User: The target is a lipocalin-like domain-containing protein from Saprospiraceae.

Target sequence: MQKLKYMILLASLSIFFGACPYESTVPIDSPQIRIDSQLLGDWKDSKDEKEHYQIKSLDSFIYEIIKYNKDEREETKYNAYISVINTTKFLNLWEIKSDQSNSTYNLYKIEKMDSKLLIISEVTENIIEKFTTSEALKIFISENMHHSFFYNKEKMKLIHY

Starting binder: SMEEENKKENVNARFLLGDLMQAAEDLIEKYIEEGKPEDEEKIERNINIIKEALEIKGVAPKMSLEEKKETAKDLEEFIKMLKQ

Structure prediction before any mutation:
């Protein structure tokens, strides 16, 4: 079998998956899960070592996340907090823009979290449903979060340094 | 409510189809890495079936419920063939 035929088929299949993050006007629920000290500190992307994240505590429940690229000196600020659905942890994340304009929430499933490694799965535009209440969003996630289609196939792996 | 049940059935079919497409991608990637043998004609027929279904039906969110179910059945057969 020729590998080229399979690579072409893979490319064809990939056009049916959303690459962009799911954008929600509401979070999964209110902030109620305390800061996990394992998340705090400096992290680098396993695939792009120029991409760095600094995670700090903003208050008892909210993280401040600073994404920066060492070569380009670009800095983006986010706030985030953890929600739990059953036993699965999700991150509600939103950008803090310098012009103070409103941001939507992006959602990530926390696949693994320990002192050295953070693996998260991005919820993507494969999800077309939109919700105006956190209650409806949370029910929808609880019913569908087991589907691999819910997430970007490529996981984010961050390494603590 | 009939309308609410139809919406849930459509969501379930879309997610099932999406999961099967991702499983097919994973298996194809595995075959590329590991050099899977053999029945090249059988594999090519199933690849063509999936390509035709995807080309005709376009973006999965716009597919009818019946189209989603048919495509999911074709993908299940393809995945079964790849696992043999």
């Amino acid at each position: 079998m020729q590998k080229l035929k399979y690579m072409i088929l893979l490319a064809s299949l990939s056009i049916f998956f959303g690459a962009c993050p799911y954008e929600s006007t509401v979070p999964i629920d209110s902030p109620q899960i305390r800061i996990d000290s394992q998340l705090l500190g400096d992290w680098k992307d396993s695939k792009d070592e120029k991409e760095h994240y600094q995670i700090k505590s903003l208050d008892s429940f909210i993280y401040e996340i600073i994404k920066y690229n060492k070569d380009e000196r670009e800095e983006t600020k986010y706030n985030a907090y953890i929600s739990v659905i059953n036993t699965t942890k999700f991150l509600n994340l939103w950008e803090i823009k310098s012009d103070q304009s409103n941001s939507t929430y992006n959602l990530y499933k926390i696949e693994k979290m320990d002192s050295k490694l953070l693996i998260i799965s991005e919820v993507t535009e494969n999800i077309i449903e939109k919700f105006t209440t956190s209650e409806a969003l949370k029910i929808f996630i609880s019913e569908n979060m087991h589907h691999s289609f819910f997430y970007n196939k490529e996981k984010m792996k961050l390494i603590h340094y | 409510s009939m309308e609410e049940e139809n919406k849930k059935e459509n969501v379930n079919a879309r997610f099932l189809l999406g999961d099967l497409m991702q499983a097919a991608e994973d298996l194809i990637e595995k075959y590329i890495e590991e050099g899977k043998p053999e029945d090249e004609e059988k594999i090519e027929r199933n690849i063509n079936i999936i390509k035709e279904a995807l080309e005709i039906k376009g973006v999965a969110p716009k597919m009818s419920l019946e189209e989603k179910k048919e495509t999911a059945k074709d993908l299940e057969e393809f995945i079964k063939m790849l696992k043999q």

Model: Every structure and binding outcome here is a prediction from a modelled interface, not a measurement.

User: How does the binder mutation E29R affect recognition of the target?

Model: Predicted recognition is essentially unchanged. E29, on the binder's first helix, forms a salt bridge with target K153. Arginine puts a like charge there but packs against target L10 and hydrogen-bonds to S14, perhaps compensating. The starting design remains the parent.

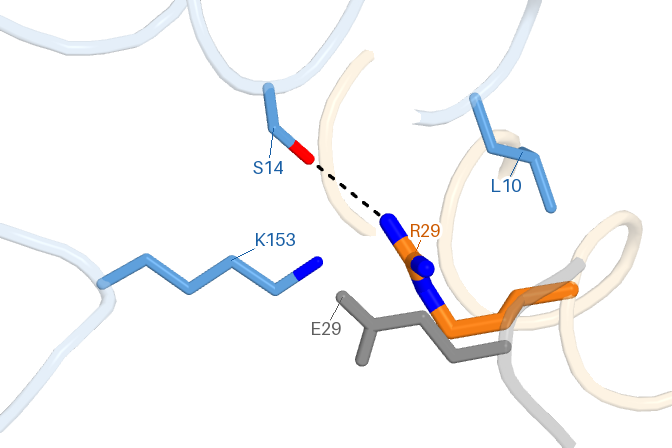
E29R near target L10, S14 and K153, with the old side chain gray, the new one orange and target residues blue. Each close-up shows one of several predicted models, with close polar atoms joined by dashes; the text follows the consensus of the predictions, so the two can differ.

User: Would D19Y with L54Y count as affinity-maturing?

Model: No, predicted affinity erodes sharply. First-helix D19 hydrogen-bonds to target H147 and S148 and to the backbone of S148 and F149, while second-helix L54 packs against target F16. The variant has no reliable pose, and either tyrosine could be responsible.

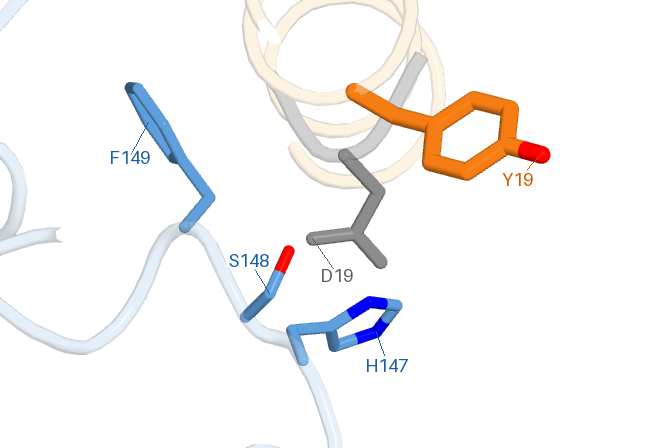
D19Y laid onto the parent's pose, beside target H147, S148 and F149.

User: Does G18I with L54M hold the target more firmly than the parent does?

Model: No, less firmly, by prediction. G18, on the first helix, only grazes target F149. Isoleucine may crowd that spot, or methionine may suit target F16 less than leucine does, but the pose is too uncertain to tell.

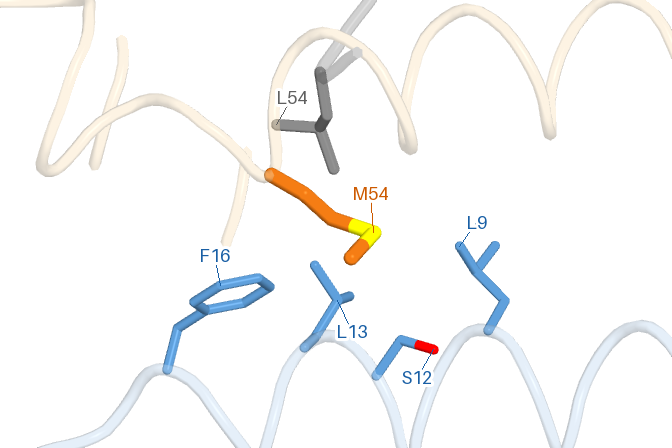
L54M near target L9, S12, L13 and F16.

User: How's binding affected by G18W with I43Y?

Model: Very negatively, in the model. Tryptophan adds bulk where glycine has none, and tyrosine replaces a second-helix isoleucine that packs against target Y6. Crowding is plausible at either site, though no dependable pose emerges.

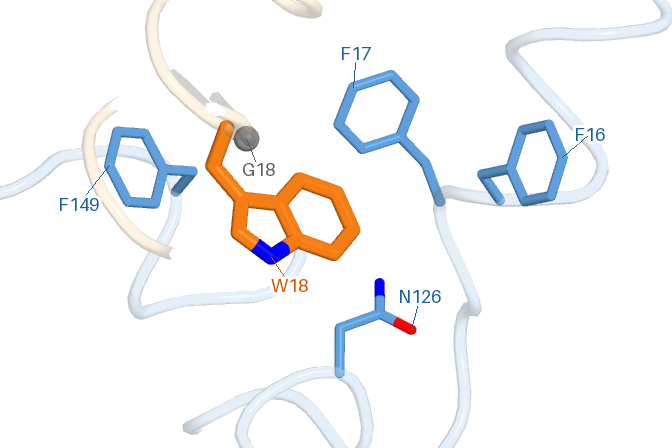
G18W near target F16, F17, N126 and F149.

User: Classify D19N with L54F as affinity-enhancing, affinity-reducing or neutral.

Model: Strongly affinity-reducing, as computed, with no trustworthy pose. Asparagine keeps aspartate's size but loses the charge that may strengthen its hydrogen bonds around target S148. The larger ring facing target F16 could also be responsible.

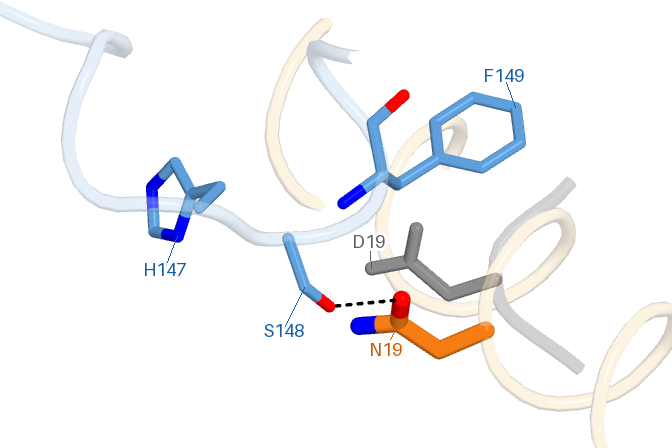
D19N beside target H147, S148 and F149.

User: If V11R were built, would it beat the parent at binding?

Model: Probably not; they are predicted to be even. First-helix V11 only brushes target E129, F140 and N144. Arginine packs against E129 and F140 and forms a salt bridge with target E143. Elsewhere, binder E40 gains contact with target Q2 while binder F15 loses target F150, which may offset the gains.

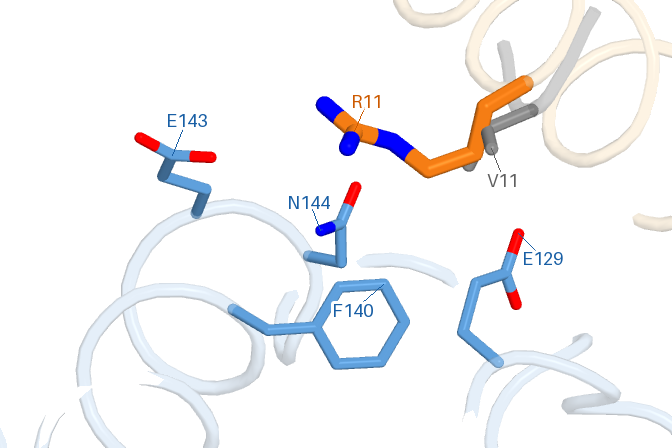
V11R among target E129, F140, E143 and N144.

User: What does E29Y do to recognition?

Model: Predicted recognition stays about the same. Tyrosine trades the salt bridge with target K153 for packing against target L10. As with arginine, that bridge appears replaceable.

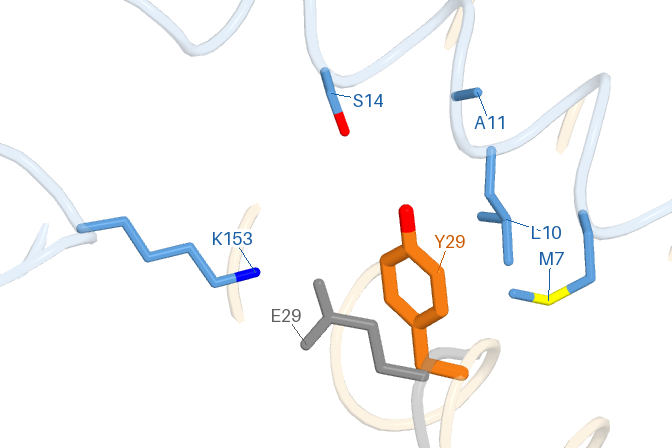
E29Y near target M7, L10, A11, S14 and K153.

User: Is D19L with E29R an affinity-maturing change?

Model: No, computed affinity falls steeply, and the pose becomes uncertain. E29R alone is neutral, so D19L is the likely cause: leucine's side chain cannot hydrogen-bond to target H147, S148 or F149.

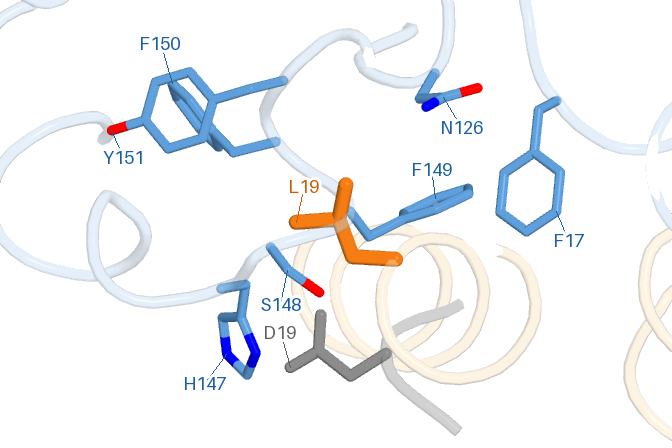
D19L laid onto the parent's pose, near target F17, N126 and H147 through Y151.

User: I'm curious whether R14G leaves the target more firmly bound.

Model: No, far less firmly in the prediction, with no convincing pose. On the first helix, R14 hydrogen-bonds to the backbone of target N126, packs against I128 and pairs with the charge of E129. Glycine offers none of this and may also loosen the helix.

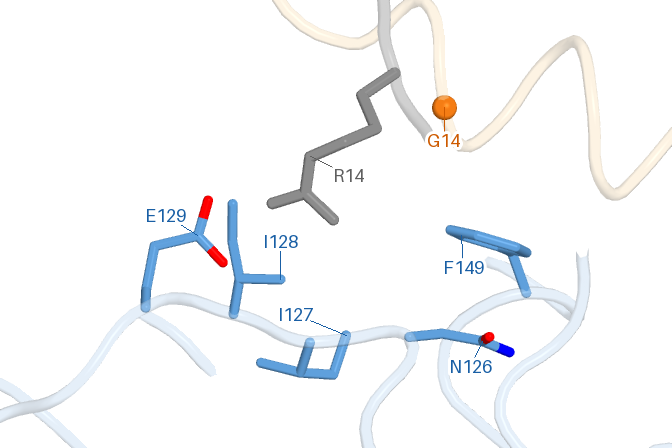
R14G laid onto the parent's pose, beside target N126 through E129 and F149.

User: How's binding affected by D19H alone?

Model: Very negatively, according to the model, which finds no reliable pose. This isolates position 19. Histidine can hydrogen-bond, but it is larger and lacks the negative charge, suggesting that target H147 through F149 favor a compact carboxylate.

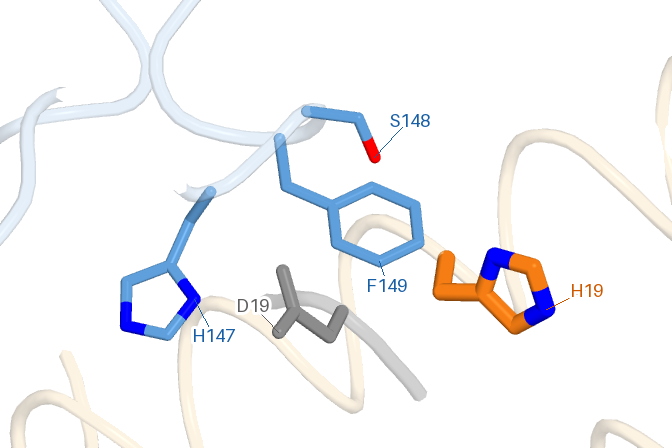
D19H beside target H147, S148 and F149.

User: How would you classify E44D?

Model: Strongly affinity-enhancing, by prediction. Second-helix E44 forms a salt bridge with target K5. The shorter aspartate gives that up and only skims target Y6, while binder L16 gains packing against target H147. The binder may settle better, but these contacts don't explain so large a gain. This design becomes the parent.

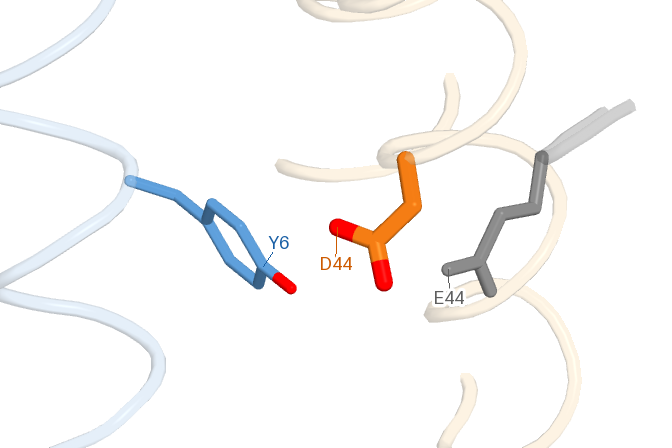
E44D near target Y6, with the old binder laid onto the new pose.

User: Would R14F with E40K outdo this parent?

Model: Probably not; it is predicted to fall far short. F14 packs against target N126 and F149 but loses arginine's hydrogen bond and salt bridge. On the second helix, E40 hydrogen-bonds to target Q2 and packs against Y6, whereas K40 makes no lasting contact. The pose shifts, separating binder K8, F15 and L16 from target E143, F140 and H147, respectively. Either mutation could contribute.

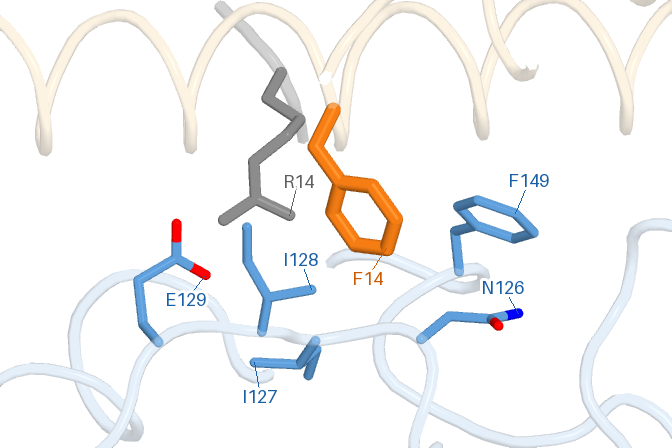
R14F beside target N126 through E129 and F149.

User: Could you explain how V11I with Q22Y affects recognition?

Model: Predicted recognition improves greatly. Isoleucine packs against target E129 and F140, which valine only brushes. First-helix Q22 packs against target F17 and S148 and hydrogen-bonds to S148. Tyrosine drops that bond but extends the packing to target F149 and K153, and hydrogen-bonds to target N126 and the backbone of Y151. The mutations' shares can't be separated, and both carry into the new parent.

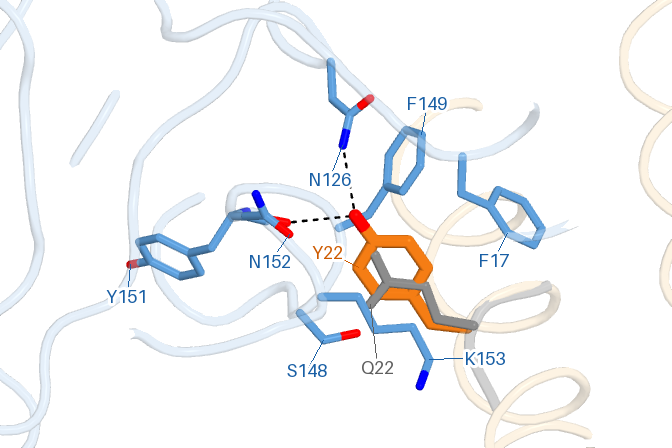
Q22Y among target F17, N126, S148, F149 and Y151 through K153.

User: Would Y22F mature affinity?

Model: No, modelled affinity drops sharply. Phenylalanine keeps the ring's packing but loses the hydrogen bonds to target N126 and Y151. Some contacts elsewhere rearrange, but since only the hydroxyl is removed, those bonds probably matter a great deal.

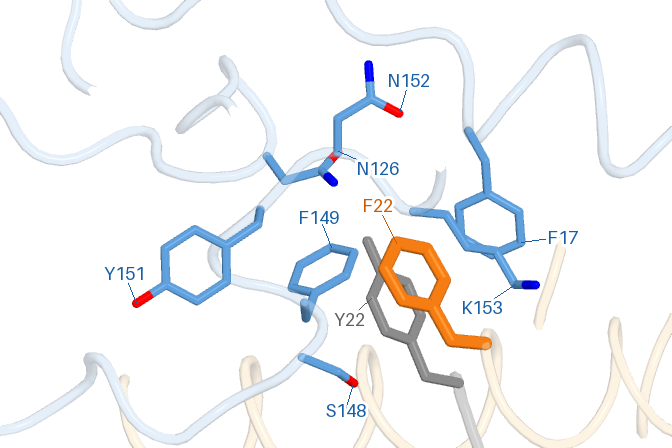
Y22F among target F17, N126, S148, F149 and Y151 through K153.

User: Does D26S with I43L grip the target more firmly than the parent?

Model: No, the predicted grip is much weaker. On the first helix, serine reduces D26's salt bridge with target K153 to a hydrogen bond. L43 still packs against target Y6, but binder I47 moves from target L9 to Y6. The lost charge, the altered packing or both may be the cause, so the parent stays.

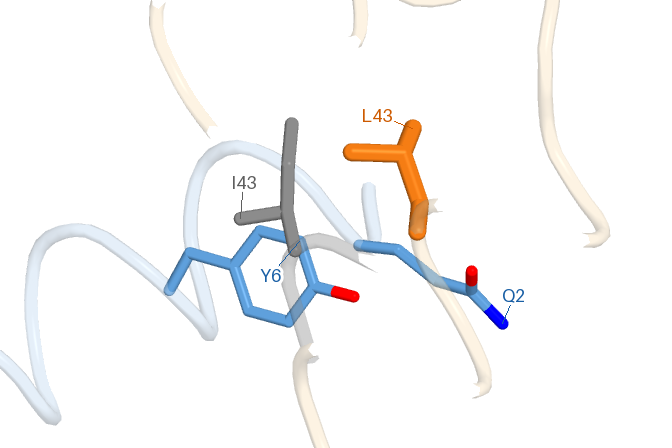
I43L near target Q2 and Y6, with the old binder laid onto the new pose.

User: Which design is best overall?

Model: The one carrying V11I, Q22Y and E44D, which has a confident modelled interface and is predicted to bind far better than the start.

Final binder: SMEEENKKENINARFLLGDLMYAAEDLIEKYIEEGKPEDEEKIDRNINIIKEALEIKGVAPKMSLEEKKETAKDLEEFIKMLKQ

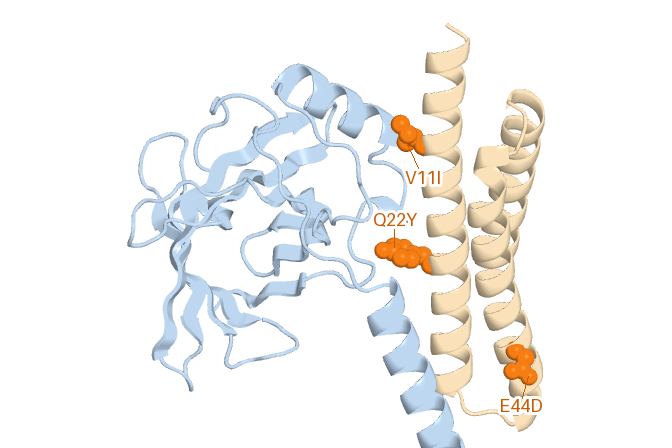
The final complex, with the target pale blue, the binder pale orange and the V11I, Q22Y and E44D side chains as orange spheres.

User: What does this target want from a binder?

Model: The predictions favor a first helix with precise polar anchors: arginine at 14 for target N126 through E129, aspartate at 19 for target H147 through F149, and tyrosine at 22, whose hydroxyl reaches target N126 and Y151.

Hydrophobic packing surrounds them. Binder F15, never varied, lies against target I127, F140, F149 and F150, with binder I11 nearby. On the second helix, I43, I47, I50 and L54 meet target Y6, L9, F17 and F16, respectively. Aspartate is favored over glutamate at binder position 44, while 29 tolerates arginine or tyrosine.

The predictions argue against replacing binder R14 or D19, or removing the Y22 hydroxyl. Adding bulk at G18 and changing D26, E40, I43 or L54 also look risky, though those mutations appear only in pairs.